Client: A phenylalanine on a helix of this target, a Bacteroidota peptide deformylase, touches two helices and the tail of my 70-residue minibinder.

The target is: MWRVLFLIISLPALAQFPKLSHGFNEQEKALILSGDTTKMMRITQTTDPDDLQILSAISQDISPDDPLLPLLAKRMHLAVKQAGGVGIAAPQVGVNRNAIWVQRFDKPGQPFEFYINPKITWKSELLQLGAEGCLSIPDTRDNVVRSYAIQLSYSQLNGAHHTEVIEGFTAVIFQHEIDHLYGILFPQRVDEQNTQEFKKSEEKGKVLLYNKQNNKRL

The starting binder is: MSEREKEFNEFLKAQVNVFYGRLGKGTIKTEEDVKEFAEEVVEEMKANGFSDEEIEEFKELVKKLKNIKF

Backbone model:
Amino acid sequence: MWRVLFLIISLPALAQFPKLSHGFNEQEKALILSGDTTKMMRITQTTDPDDLQILSAISQDISPDDPLLPLLAKRMHLAVKQAGGVGIAAPQVGVNRNAIWVQRFDKPGQPFEFYINPKITWKSELLQLGAEGCLSIPDTRDNVVRSYAIQLSYSQLNGAHHTEVIEGFTAVIFQHEIDHLYGILFPQRVDEQNTQEFKKSEEKGKVLLYNKQNNKRL
Amino acid sequence: MSEREKEFNEFLKAQVNVFYGRLGKGTIKTEEDVKEFAEEVVEEMKANGFSDEEIEEFKELVKKLKNIKF
Repeated sequence: MWRVLFLIISLPALAQFPKLSHGFNEQEKALILSGDTTKMMRITQTTDPDDLQILSAISQDISPDDPLLPLLAKRMHLAVKQAGGVGIAAPQVGVNRNAIWVQRFDKPGQPFEFYINPKITWKSELLQLGAEGCLSIPDTRDNVVRSYAIQLSYSQLNGAHHTEVIEGFTAVIFQHEIDHLYGILFPQRVDEQNTQEFKKSEEKGKVLLYNKQNNKRL
Repeated sequence: MSEREKEFNEFLKAQVNVFYGRLGKGTIKTEEDVKEFAEEVVEEMKANGFSDEEIEEFKELVKKLKNIKF
């Protein structure tokens, strides 16, 4: 009879700092400081070649205590609210940093919450299909396959760190916004999913999917 | 949070997921589809004793969901 010893390794937030760039670079600072807390930032568009370059780039972590991060967060929040979005990522306001807003449809009052250095640490094999659009892609909608549940790790403006499991529609929003941090737009996910076969299941009007290819290990 | 508040919040969460699934299937496409969905859910809410305030909160949520933008 074997005992499995689980060694719990807590990675302190400071262990990430030697690998992070300094705070915002001069171009990022100029953009963030181009307005105050009353001014939204412009939402980047794939139809602009310079914006597309930003939207296609991999974003980097930022220290949760960076003094400009609260201003960026507020100006991003104004942008997503004015646009009527359910989420927004920093590349969508021209900043290649790992920061997103997500509207929590799984919480009372469906509040917007700000997430710093969010990372998906686990995805369910159970999938869901749903309609997506993007604030940065004009006149485009499609049905996108996403994981039904995710485990998420992130920091908040107060420096706190969290891990939580999120499912359903809110998990779709996180996967969409986190894709922006890797320079991935949802039409790329549609192209990817169109090369795959799915087994469907229906539960309470939802379309739930499984990828047929993934469980044949000997 | 009270047991009643938990019940209402779980109900809303379930309806968000149902509505989103119907958008993906294409069984909600038009304003009339949205209206029919909302009317069906409101009738269920009345039958289960949800308050007028809770019903209004649901209606406002559906308005937001019909124009989802990421």

Consultant: That is target F169. Binder V16, Y20, L65, I68 and F70 gather around it, and the tail also forms backbone hydrogen bonds with target V86 and L135. Every residue numbered above 70 belongs to the target. All structures and binding effects here are computed, not measured. Each mutant is made from the baseline, the best design so far, and compared with it.

Client: Does N9R with K69V undermine what the baseline already does well?

Consultant: Yes, it is predicted to undermine it badly. Binder N9 rests on target P108, while K69 touches L135 and pairs its backbone with V86. The mutant has no reliable bound structure, so neither mutation can be singled out.

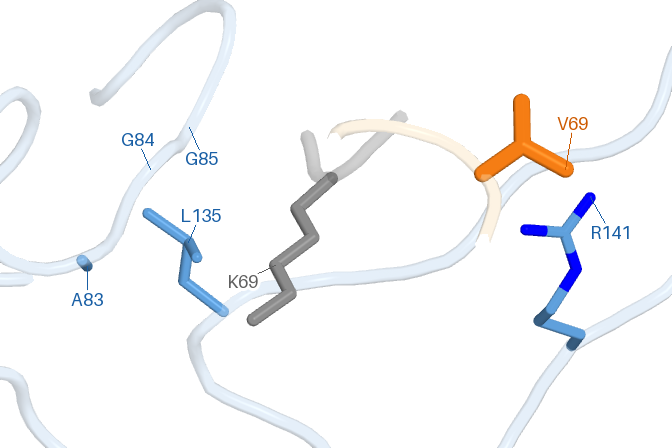
K69V laid onto the earlier pose near target L135 and R141, with the old side chain gray, the new one orange and target residues blue. Only one of the repeated predictions is pictured each time, with dashes for its possible hydrogen bonds; only those that persist from model to model count as bonds in the text.

Client: Does K13N compromise recognition of the target?

Consultant: No, predicted recognition is about the same, so K13 stays. Either side chain lies against target D106 from helix 1. New contacts elsewhere, from binder N9 to target K107 and binder K64 to the G85 backbone, bring no evident benefit.

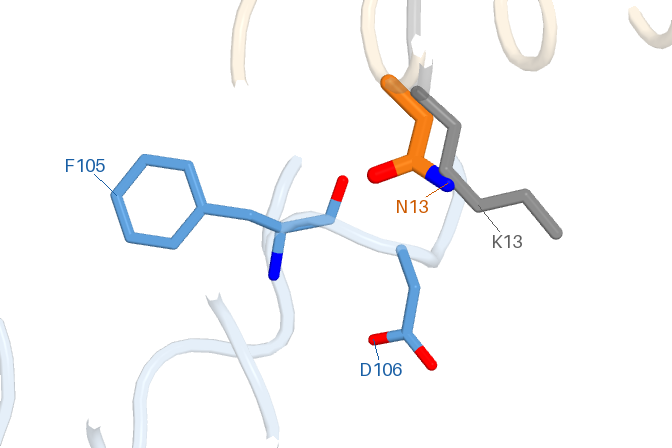
K13N beside target F105 and D106.

Client: How does binding shift, if at all, with V18W and Y20N?

Consultant: It shifts sharply downward in the prediction. Binder position 18 makes no lasting target contact either way. Y20 lies against target G130, A131, F169 and V172 and hydrogen-bonds to the A131 backbone, whereas asparagine keeps only F169. Losing the ring is the likelier cause, though the tryptophan may contribute.

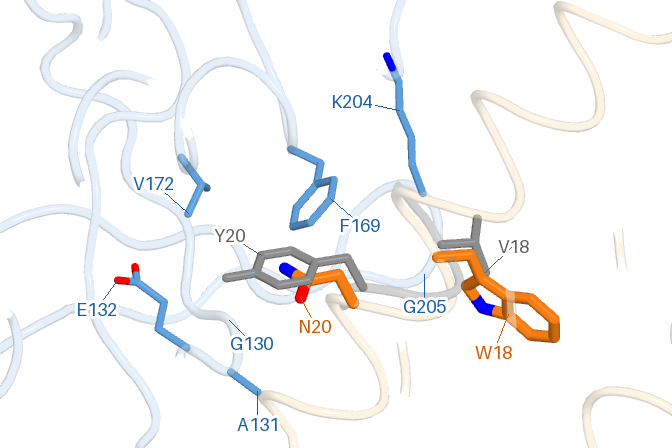
Y20N and V18W with target G130, A131, F169 and V172.

Client: Is I68L likely to strengthen binding?

Consultant: No, it is predicted to be neutral, and the baseline stands. In the binder's tail, leucine keeps the contact with target F169 but loses V86, which suggests that isoleucine's exact shape is dispensable.

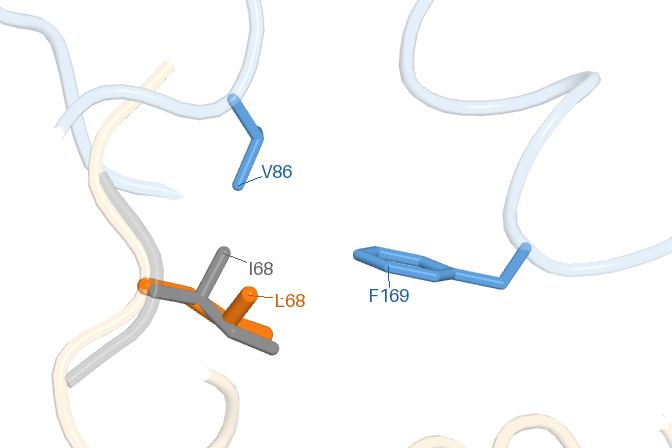
I68L beside target V86 and F169.

Client: Would I68A with K69R be expected to raise or lower binding?

Consultant: Raise it, by the prediction, and this becomes the baseline. Binder A68 gives up target F169, keeps V86 and gains a hydrogen bond from its backbone to R141. R69 retains lysine's contacts, adding G133 and a hydrogen bond to the A83 backbone. A smaller residue may let the tail settle while arginine supplies more hydrogen-bond donors, but their contributions can't be separated.

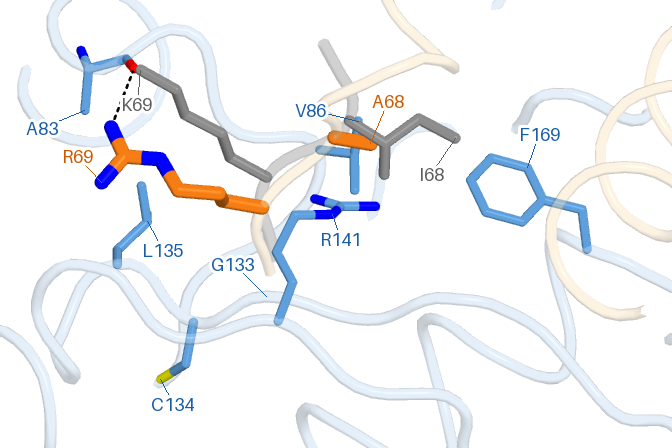
K69R and I68A among target A83, V86, G133, L135 and R141.

Client: Is binding enhanced by Y20H with F70M?

Consultant: Yes, modelled binding is enhanced, and both mutations carry forward. Binder H20 keeps a ring against target G130, F169 and V172 but loses A131, which binder L23 now touches. M70 holds on to target V86, F169, I173 and H176, loses E132 and V172, and gains G87 and a hydrogen bond from its backbone to H176. Flexible methionine may fit this largely nonpolar pocket more easily than a rigid ring, although the gain belongs to the pair.

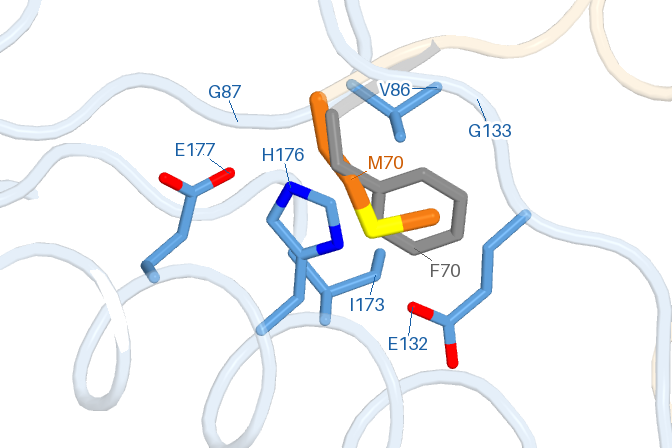
F70M among target V86, G87, I173 and H176.

Client: Does G24N with L61Y undermine the baseline's hold on the target?

Consultant: Yes, the predicted hold is far weaker. Binder G24's backbone hydrogen bond to target N143 gives way to one between N24 and the L129 backbone. On helix 3, Y61 keeps target F105 and Q110 and adds a bond to the F105 backbone. However, binder V16 loses F105 and F169, and N17 loses its bond to F169. The added bulk at either site may displace helix 1.

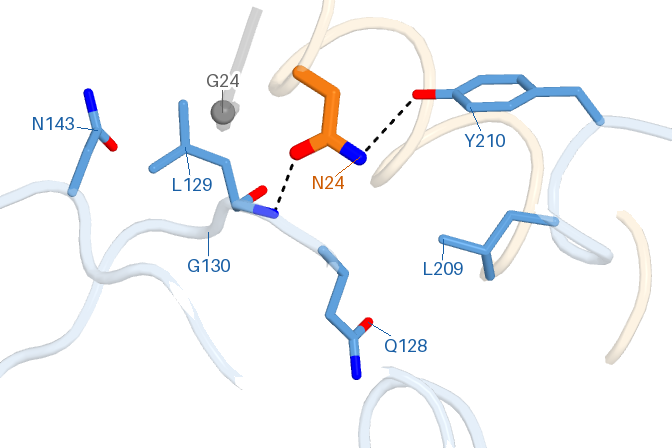
G24N near target Q128, L129 and N143.

Client: Is recognition compromised by L12M with L61E?

Consultant: Yes, predicted recognition suffers greatly. Binder position 12 only grazes target Q110 with either residue. L61 sits against target F105 and Q110, but glutamate merely brushes them and Q103, and binder M70 loses F169. A charged group is plausibly a poor substitute for leucine beside the F105 ring, though L12M isn't ruled out.

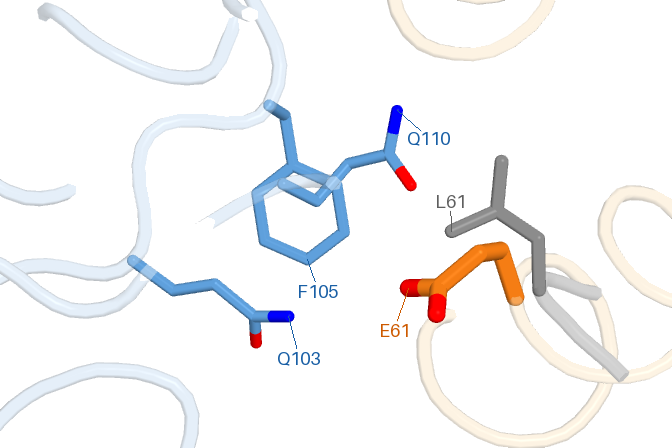
L61E near target Q103, F105 and Q110.

Client: Which way, if any, does binding move with L12K and M70R?

Consultant: Computed binding moves far downward, with no dependable pose. Binder L12 is peripheral, whereas M70 nestles among target V86, F169, I173 and H176. Putting a long, charged side chain there is the likely difficulty, but there are no new contacts to confirm it.

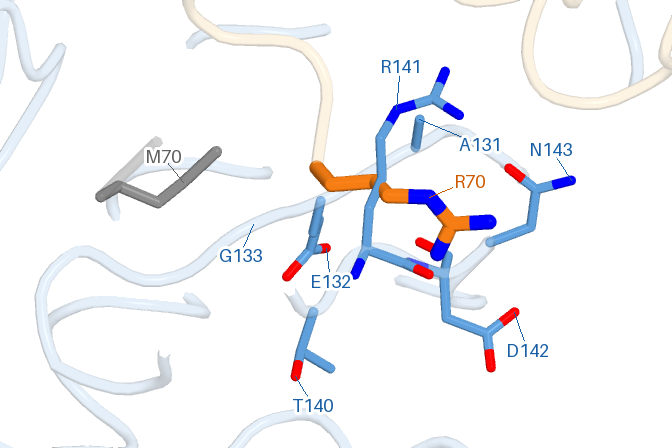
M70R laid onto the earlier pose near target E132, G133 and R141.

Client: Are G24R and K64R together likely to strengthen binding?

Consultant: No, they are predicted to weaken it greatly. Binder R64 preserves lysine's hydrogen bonds to target G85 and Q103, and leans on F112 instead of V86. R24 loses the bond to N143 and only skims V207 and L208. Helix 1 contacts rearrange around target P108, and binder V16 and N17 again let go of F169. Both mutants that replace G24 share that loss, suggesting there is little room for a side chain.

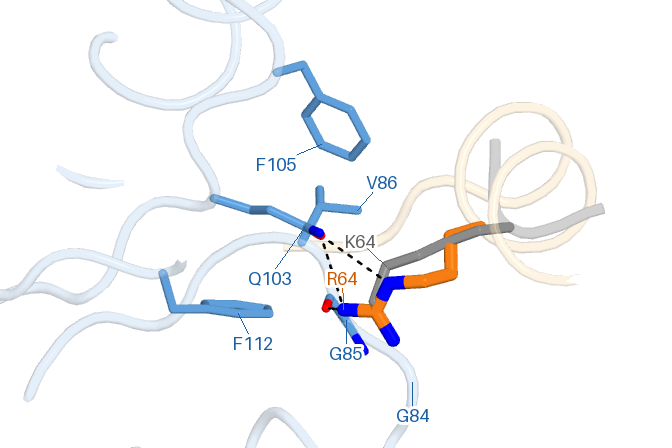
K64R among target G85, V86, Q103 and F112.

Client: Relative to the baseline, would N9F raise or lower binding?

Consultant: Neither; expected binding is about unchanged, so N9 remains. Phenylalanine extends the contact from target P108 to D106 and K107, and the backbone of binder N67 gains a bond to R141. Covering more of this polar target loop with a ring seems to offer little.

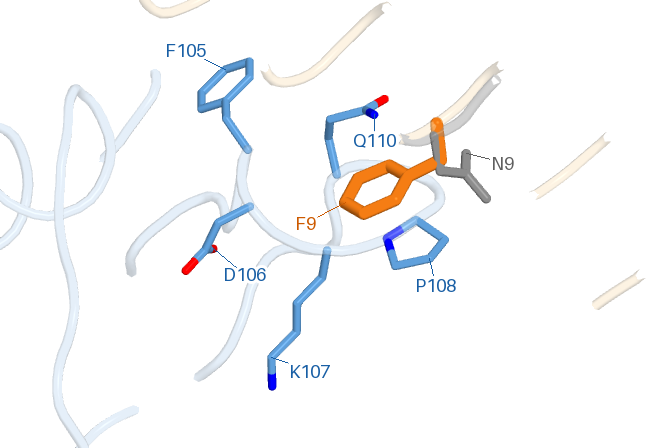
N9F beside target D106, K107 and P108.

Client: Does K13R enhance binding?

Consultant: No, predicted binding is essentially unaltered, and lysine is kept. Arginine meets target D106 just as lysine and asparagine do. Despite that acidic neighbor, positive charge doesn't appear important here.

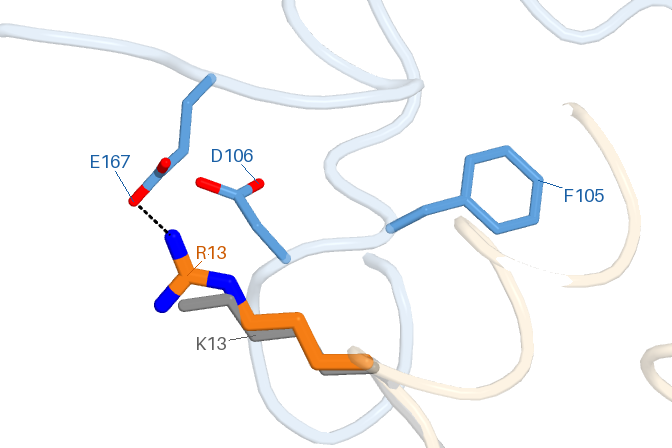
K13R near target F105, D106 and E167.

Client: Does L23R with R69M undermine what the baseline achieves?

Consultant: Yes, severely in the prediction, which can't place the mutant with confidence. In the baseline, binder L23 touches target A131, and R69 lies along G133, C134 and L135 while pairing its backbone with V86. Either mutation could be responsible.

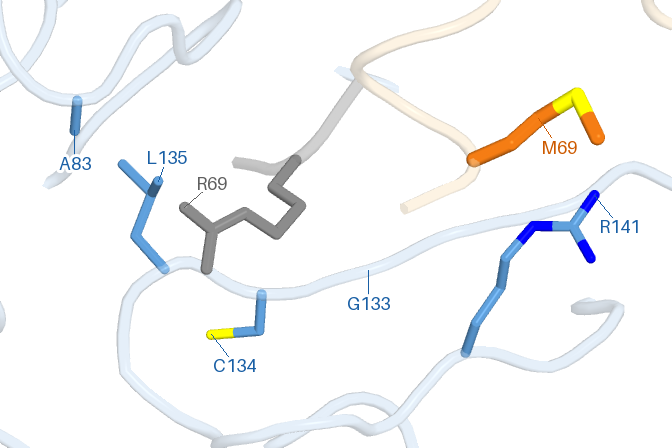
R69M laid onto the earlier pose near target G133, C134 and L135.

Client: Do K25R and L65Q compromise recognition?

Consultant: No, modelled recognition holds steady, though neither mutation is adopted. Binder R25 touches target V207 as lysine does. Q65 keeps F169 but loses F105, and binder M70 loses F169. The contacts don't explain why these losses cost so little.

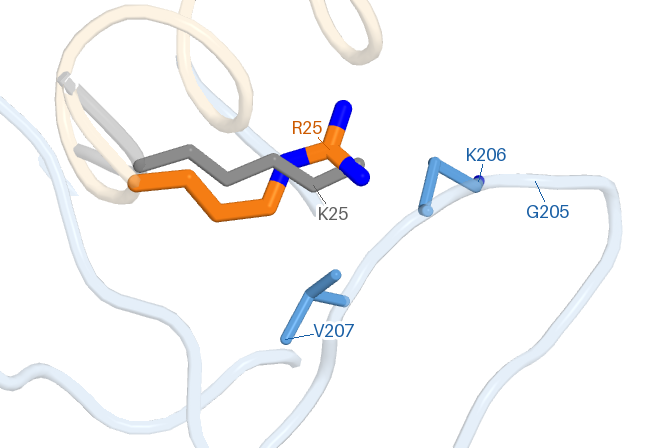
K25R beside target G205, K206 and V207.

Client: Can you tell me how binding shifts, if at all, with L23Q?

Consultant: Predicted binding shifts upward, giving a new baseline. Binder Q23 still touches target A131, and its backbone takes over the hydrogen bond to N143 from G24. The backbone of binder N67 gains a bond to R141, while H20 loses V172. A polar side chain may suit this edge of the interface better, but the new bonds use the backbone, so its effect may be indirect.

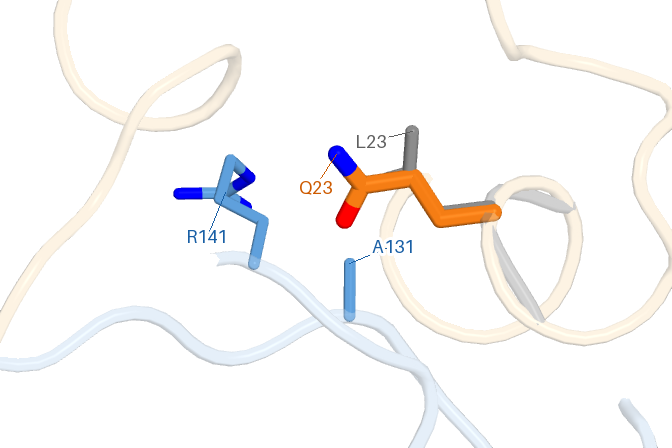
L23Q near target A131 and R141.

Client: Is K25R with M70N likely to strengthen binding?

Consultant: No, predicted binding is much weaker, and no trustworthy pose emerges. Binder K25 has no stable contact in this baseline, and K25R is tolerated alongside L65Q, so suspicion falls on M70N. Short, polar asparagine probably can't replace methionine against target V86, F169 and I173.

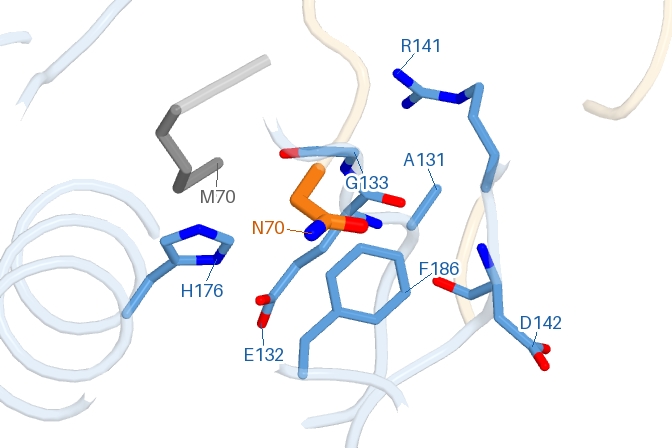
M70N laid onto the earlier pose near target E132, G133 and H176.

Client: Which design comes out best overall?

Consultant: The one carrying Y20H, L23Q, I68A, K69R and F70M. It is predicted to bind far better than the start, with a confidently modelled interface.

Its sequence is: MSEREKEFNEFLKAQVNVFHGRQGKGTIKTEEDVKEFAEEVVEEMKANGFSDEEIEEFKELVKKLKNARM

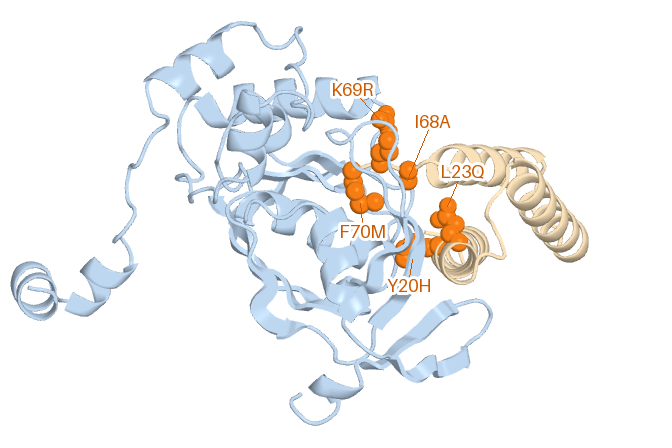
The whole final complex, with the target pale blue, the binder pale orange and side chains that differ from the start as orange spheres.

Client: So what does this target want from a binder?

Consultant: The predictions favor a tail whose backbone hydrogen-bonds to target V86, G133, L135 and R141, ending in a hydrophobic side chain at binder position 70. The preferred tail has small alanine at 68, arginine at 69 and methionine at 70, though each arrives as part of a pair.

On binder helix 1, they favor a ring at 20, glutamine at 23 and glycine at 24, with V16 and N17 held against target F169. On helix 3, they favor keeping nonpolar L61 against target F105 and K64 within hydrogen-bonding reach of G85 and Q103. Binder positions 13, 25 and 65 look more forgiving.

They argue against charged or short polar residues at 70, losing the ring at 20, bulk at 24, an acid at 61 and nonpolar replacements at 69, all inferred from double mutants. Extra contacts at the rim appear to count for less than keeping the tail seated and helix 1 against target F169.